# Fitting a minibinder to the strands and loops of a DUF3168 protein

A phenylalanine on one strand, flanked by two glutamates, marked the binding site on this DUF3168 domain-containing protein from Edwardsiella. Nearby loops offered leucine, valine and histidine side chains to an 84-residue helical minibinder.

Target sequence: MIELAIKTSLERITGMAVYPLLLPPDVMTGITYQRISDPAIETGLVRTRLVEGRFQVTFYVVDMFTRLVTMDRDVWSVWQGIVHSSLEGYDVQFIERAGLQDGQEILNNGSIVYSRRRDYLITFSE

Starting binder: GITVDEVLEEFRREAAERAGRSPDPEERRQSLAVIDAAVAAARKKYPPGAVLSPEEKRELQKFLAIAYVGIELQGPEPVLRALQ

Co-folded model of the target and the binder:
């Protein structure tokens, strides 16, 4: 599945631990990923297995908001260049960045967990 | 914004590189013909230098993705026929 390629790429670009769906208990920093949808692409030219997958990637940092912005920028700087190519060995035609939602949570010790959720539309062969 | 020329150049470069990996000269020639036909089809809709809206870029990239993957899955001949 393309999720392993997404995980590996995010780890390589950011140096952060990357998890499916949720951060583990007691982990406050890292990156999560989740497939939201994957409708088939149909144009009538020829039959393909192309889908447009929507993947939600959420970056989490403690207190260092600028680290969040940097990771978001660094991921996009790499992923926007993947055109008719591969993502960690998985065939990918192109990626678009959509959706942005920032959040914060104040912990009991006064630290702030900042989060940034990005939607990526990845066109790939199922 | 990104121009149609930039999108087509990226497509041509990647598709031609892949076509060059085929050991079959006829397959290489037909794949190059598909690339040329797909670029020509895009040129009918978007003149040289056109700056693409996000929607136009997405539509063009989906069209090129189908041609690109179509060569691999269906072979270049059916894709070339579909473009004509």
């Amino acid at each position: 599945m393309i999720e392993l390629a997404i995980k590996t790429s995010l780890e390589r670009i950011t140096g952060m631990a990357v998890y499916p769906l949720l951060l583990p208990p007691d982990v406050m920093t890292g990156i999560t990923y989740q497939r939201i949808s994957d409708p088939a692409i149909e144009t009538g030219l020829v039959r393909t297995r192309l889908v447009e997958g929507r993947f939600q990637v959420t970056f989490y940092v403690v207190d260092m908001f600028t680290r969040l912005v940097t990771m978001d920028r660094d991921v996009w700087s790499v992923w926007q260049g993947i055109v008719h190519s591969s993502l960690e060995g998985y065939d990918v035609q192109f990626i678009e960045r959509a959706g942005l939602q920032d959040g914060q949570e104040i912990l009991n010790n006064g630290s702030i967990v900042y989060s940034r959720r990005r939607d990526y539309l990845i066109t790939f062969s199922e | 914004g990104i121009t149609v020329d930039e999108v087509l150049e990226e497509f041509r470069r990647e598709a031609a590189e892949r076509a060059g990996r085929s050991p079959d000269p006829e397959e290489r020639r037909q794949s190059l013909a598909v690339i040329d036909a797909a670029v020509a089809a895009a040129r009918k809709k978007y003149p040289p230098g056109a700056v693409l809206s996000p929607e136009e870029k997405r539509e063009l990239q989906k069209f090129l993705a189908i041609a690109y993957v179509g060569i691999e899955l269906q072979g270049p001949e059916p894709v070339l026929r579909a473009l004509q």

The binder's helix 3 lay across the strands. Helix 1 met target V83 and H84, and helix 4 met the target loop bearing L45 and V46. All structures and binding outcomes here were predictions, with no affinity measurements behind them. Each variant was made from, and compared with, the best design so far, called the reference. Edits always name binder residues.

## The loop contacts and the middle of helix 3

E14L/I66A changed a helix 1 glutamate resting against target H84 and a helix 3 isoleucine touching target T43 and L45. The model judged this variant more likely to bind, and it became the reference. L14 reached both target V83 and H84, A66 kept only target T43, and binder Q74 gained contact with target V46. Leucine plausibly suited the valine and histidine surface better than a carboxylate had, though either edit could have supplied the gain.

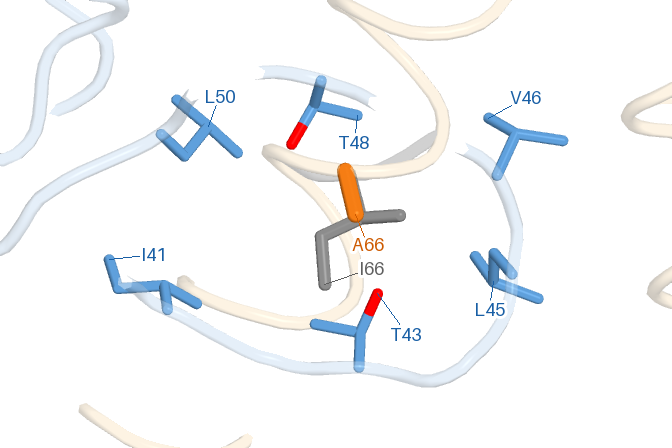
I66A is shown with the old side chain in gray, the new one in orange and target residues, including T43 and L45, in blue. Each close-up shows one of several predicted models, with close polar atoms joined by dashes; the discussion ignores those that don't recur across predictions.

E10K/K62L reversed a charge beside target V83 and replaced a lysine that lay against target I41 and F94 while forming a salt bridge with target E52. By the score it was far inferior. The model could not place the binder reliably. Leucine can mimic lysine's hydrocarbon stem but not its charged tip, so losing the salt bridge was one possible cause.

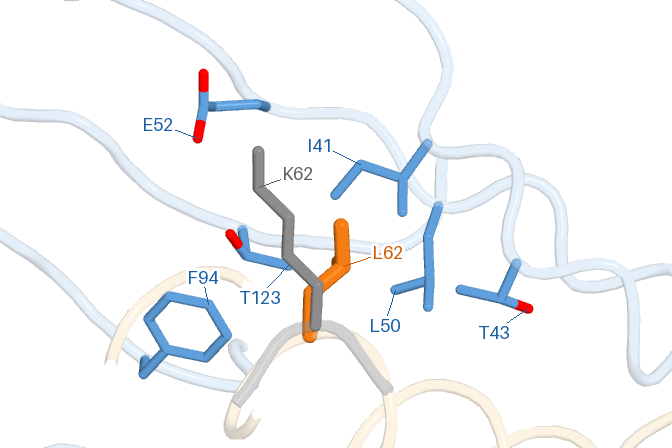
K62L is laid onto the earlier design's pose, near target I41, E52 and F94.

## The strand surface around target F94 and E96

In Q61E/A67L, the original glutamine touched target F94, while the alanine only grazed target L45. Binding became much less likely, by the model. E61 still met target F94 but brought a negative charge close to target E96, suggesting repulsion. L67 remained marginal. Binder A65 gained target F94, but binder Q74 and L83 lost their packing against target V46 and L45, respectively.

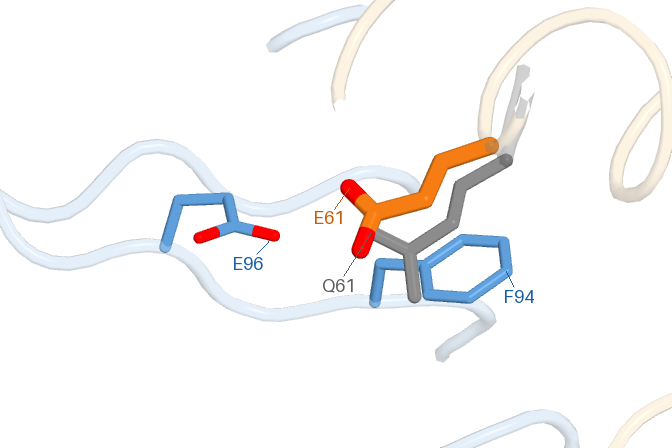
Q61E appears beside target F94 and E96.

R58L/V79I altered an arginine lying against target E96 and a helix 4 valine on target V46. The score put this pair far below the reference. L58 shifted to target F94, and I79 stayed on target V46. Having two hydrophobic contacts did not explain so large a decline.

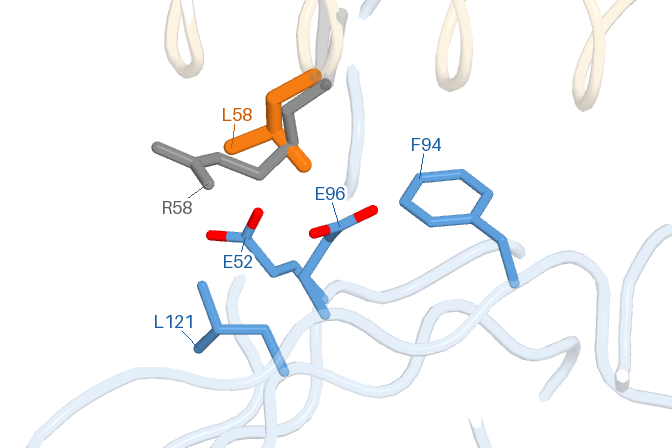
R58L is drawn with target E52, F94 and E96.

The same arginine changed in R58N/V69H, along with a valine seated against target T48 and Q93. This variant was far less likely to bind, according to the model. N58 hydrogen-bonded to target E96, while H69 touched target T48, L50 and S125 but no longer Q93. Binder Q74 also lost target V46. A larger, polar ring may have fitted poorly in the valine's place.

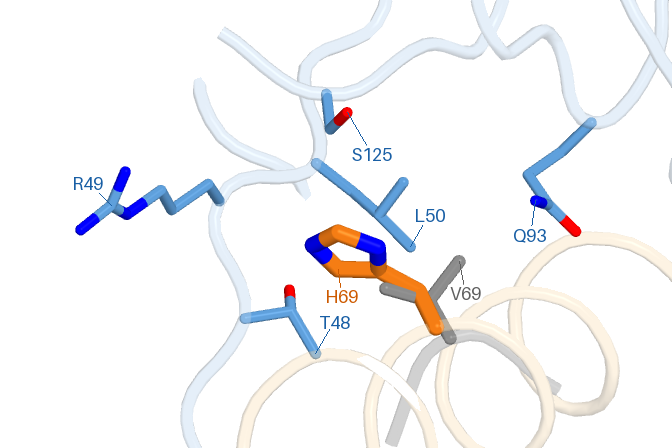
V69H sits among target T48, L50, Q93 and S125.

K57I/R58E replaced two neighbors of target E96: a lysine that formed a salt bridge with it in the reference, and the arginine resting on it. The result was greatly inferior by the score, and no dependable binding arrangement emerged. Exchanging two positive charges for one negative charge probably set this part of helix 3 against the acidic strand surface.

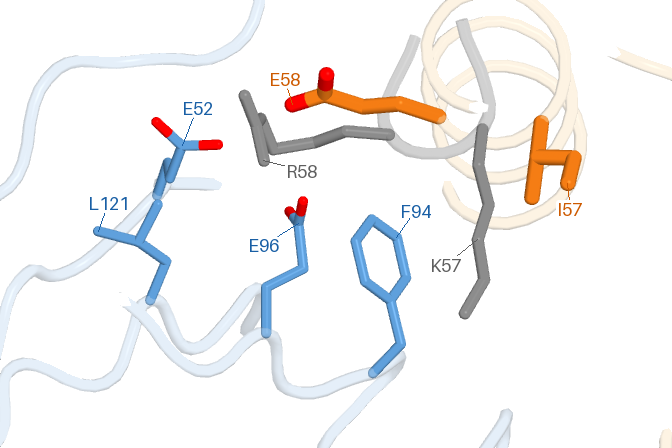
K57I and R58E are shown near target E52, F94 and E96.

## Helix 3 along target E52, Q93 and T48

K62M/Y68H edited the lysine paired with target E52 and a tyrosine that leaned on target H84 and Q93, hydrogen-bonding to the H84 backbone. The model rated binding much less likely. M62 preserved the contacts with target I41 and F94 without the salt bridge. H68 still touched target H84 but hydrogen-bonded to target Q93 instead. Target D91 gained a salt bridge with binder R18, along with a like-charged neighbor in binder E72. The new polar contacts apparently did not compensate for the old ones.

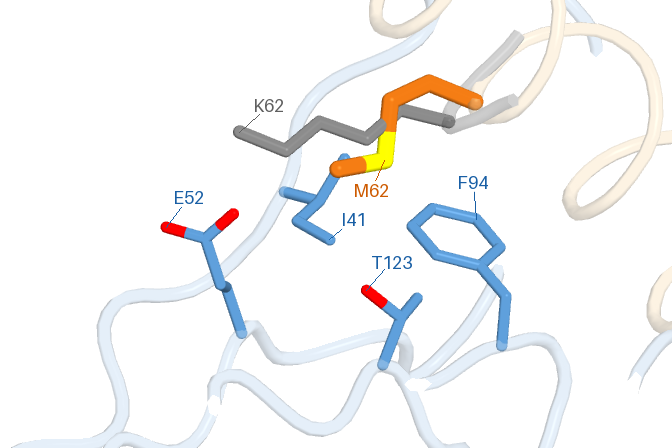
K62M is pictured with target I41, E52 and F94.

A65Q/G70F enlarged two small residues, an alanine against target Q93 and a glycine just brushing target V46 and T48. It proved far inferior by the score, with the binder's position left uncertain. Either larger side chain might have prevented the helix from approaching closely.

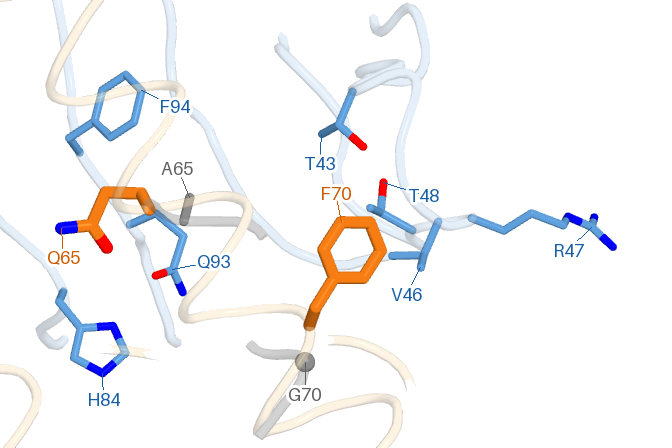
A65Q and G70F appear with target V46, T48, Q93 and F94.

K62G/Y68Q removed the lysine side chain spanning target I41, F94 and E52, and the aromatic ring beside target H84 and Q93. By the model, this variant was much less likely to bind. No trustworthy complex was predicted. Both edits gave up packing surface, and glycine may also have loosened the helix.

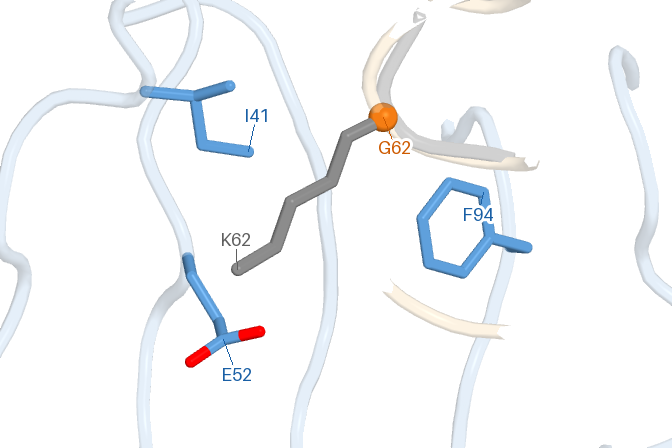
K62G is shown facing target I41, E52 and F94.

G70P/L83I changed the glycine at the edge of target V46 and T48 and a helix 4 leucine on target L45. The score fell far short of the reference's, and the model found no convincing placement. Proline lacks the backbone hydrogen used in helical hydrogen bonds, so distortion of helix 3 was a reasonable, though unisolated, explanation.

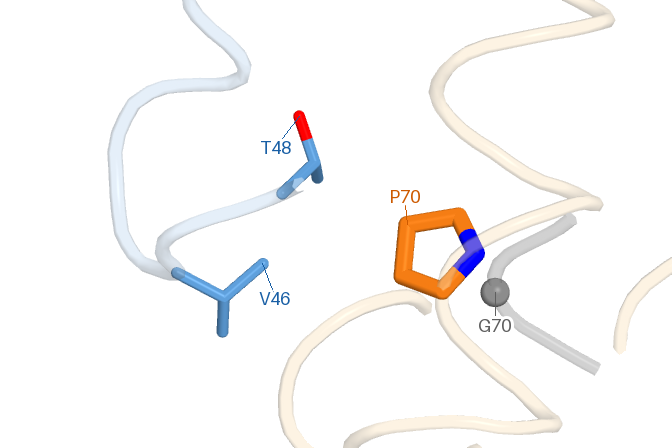
G70P is drawn beside target V46 and T48.

R58A/L73M shortened the arginine on target E96 and replaced a leucine that touched target T48. This variant was superior by the score and became the reference, retaining E14L/I66A. A58 made only glancing contact with target F94 and E96, while M73 settled against target R49. Flexible methionine may have suited the long hydrocarbon stem of that target arginine. The credit could not be divided, but binder R58 was evidently dispensable in this combination, so its loss alone was an unlikely explanation for the earlier declines.

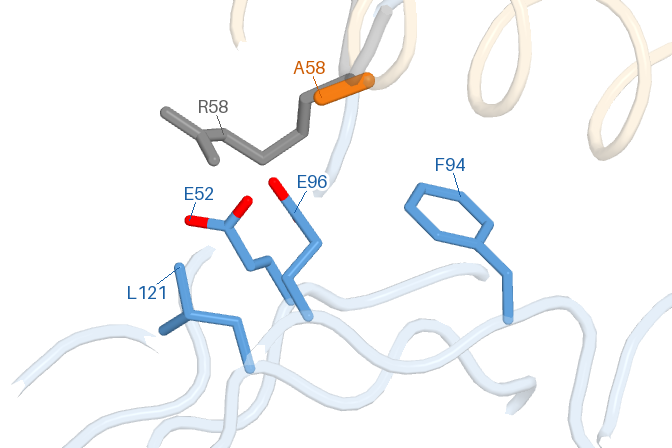
R58A appears with target E52, F94 and E96.

## The target's L45 loop and adjoining strands

E10L/V79W replaced the glutamate on target V83 and the valine on target V46. The model found it far less likely to bind than the new reference. L10 kept target V83, and W79 covered both target L45 and V46. However, binder V69, Q74 and L83 lost their packing on target T48, V46 and L45, respectively. The bulky indole may have displaced its neighbors from the loop.

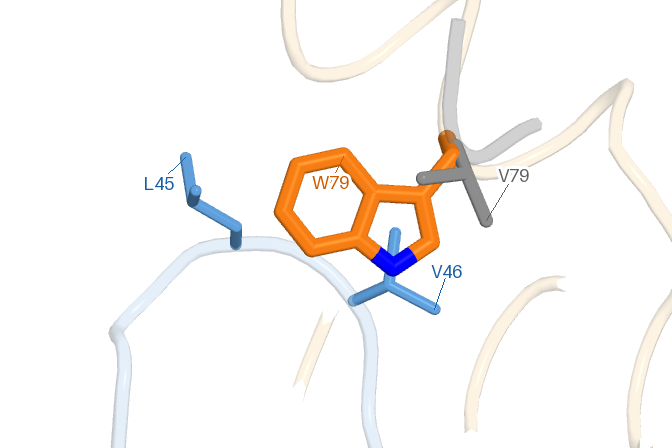
V79W is shown against target L45 and V46.

K62Q/A82L neutralized the lysine bridging to target E52 and enlarged an alanine on target L45. It was markedly inferior by the score, and its predicted placement was unreliable. Glutamine could not supply an ion pair, which again pointed to the lysine's charge, although crowding by L82 was also possible.

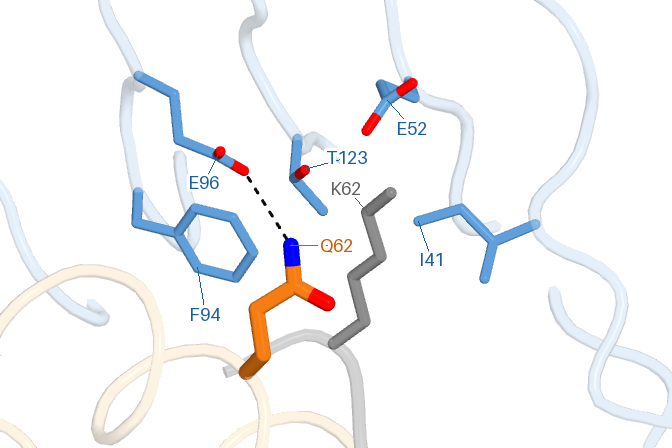
K62Q is pictured among target I41, E52 and F94.

F63Y/A65K changed a phenylalanine that skimmed target T43 and L45 and the alanine against target Q93. Binding was far less likely in the model, which gave no clear docking arrangement. As with A65Q, a long side chain may have lacked room at position 65, but the tyrosine's contribution remained unknown.

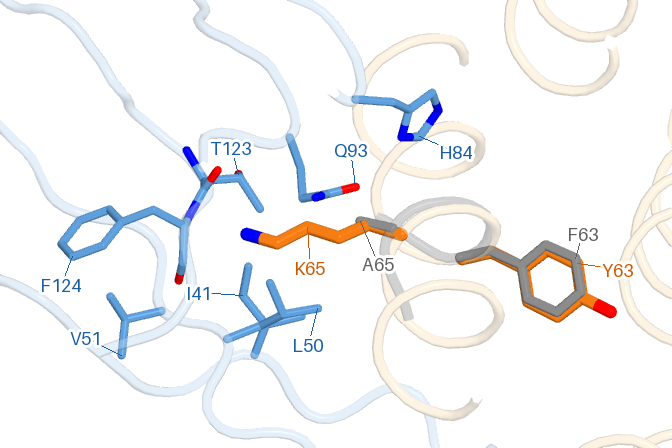
A65K and F63Y are laid onto the earlier design's pose, near target I41, L50 and Q93.

F63I/A82Y altered that same peripheral phenylalanine and the alanine touching target L45. The variant was inferior by the score, though less severely. I63 made no consistent target contact. Y82 lay against target G44 and L45 and hydrogen-bonded to the target T43 backbone. Meanwhile, binder Q74 lost its hydrogen bond to the target R47 backbone, and binder V79 and L83 came off target V46 and L45. The tyrosine seemed to gain its contacts at the expense of the wider loop fit.

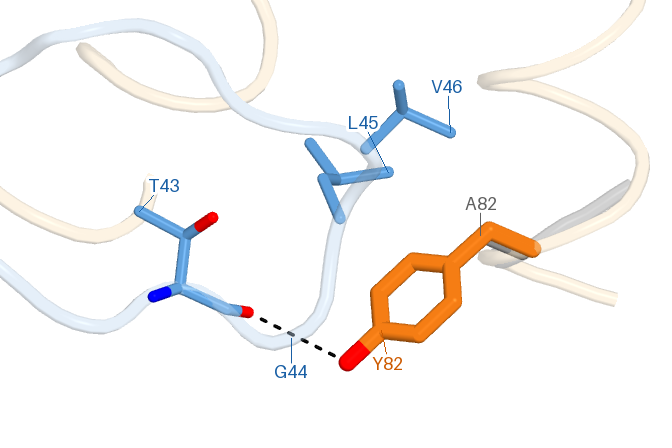
A82Y is drawn with target T43, G44, L45 and V46.

A66I/M73E restored isoleucine where alanine touched target T43, and replaced the methionine on target R49. By the model it was much less likely to bind, with no well-defined complex. Isoleucine had been accommodated in the starting design, so suspicion fell more on the glutamate. Despite the nearby target arginine, position 73 may have needed nonpolar packing more than an opposite charge.

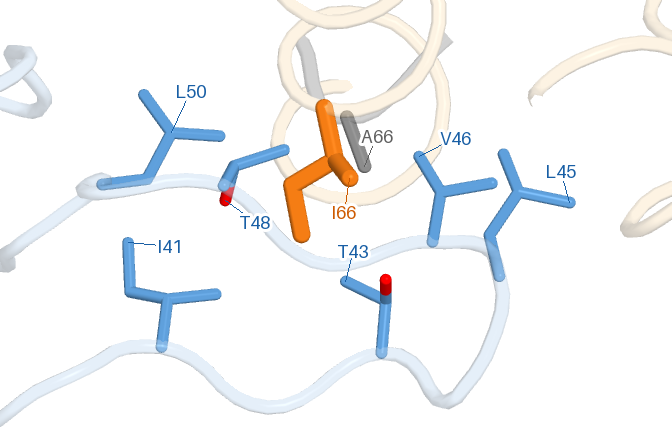
A66I is laid onto the earlier design's pose, beside target T43, L45 and T48.

## The whole interface

The best design carried E14L/R58A/I66A/L73M. It was far superior to the start by the score, and its interface was predicted with confidence.

Final binder: GITVDEVLEEFRRLAAERAGRSPDPEERRQSLAVIDAAVAAARKKYPPGAVLSPEEKAELQKFLAAAYVGIEMQGPEPVLRALQ

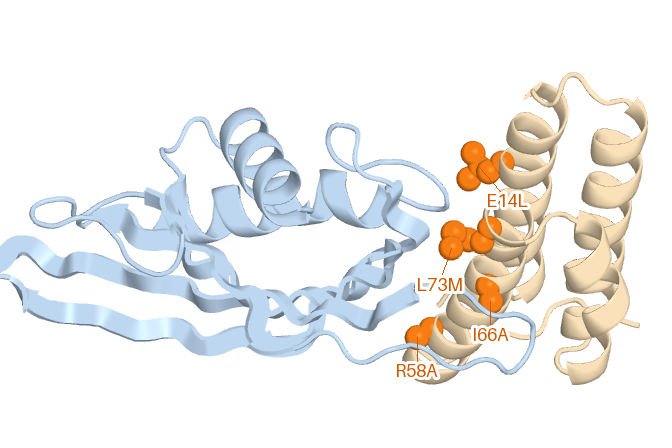
The final complex is shown with the target in pale blue, the binder in pale orange and the side chains that differ from the start as orange spheres.

The predictions favored an interface carried by helix 3, although paired edits left each single-residue preference an inference. Binder K62 offered a stem for target I41 and F94 and a charge for target E52, and every variant replacing it fared much worse. Around it, the favored binder placed neutral Q61 on target F94, small A65 and A66 on target Q93 and T43, aromatic Y68 on target H84 and Q93, and compact V69 on target T48, L50 and Q93.

At the loops, the model favored mostly nonpolar packing. Binder F11 and L14 met target H84, beside binder E10 on target V83. Binder M73 rested on target R49, and binder V79, A82 and L83 covered target V46 and L45, with binder Q74 hydrogen-bonding to the target R47 backbone. The predictions argued against acidic side chains near target E96 or at binder position 73, long ones at 65, a bulky residue or proline at 70, and enlargement at 79 or 82.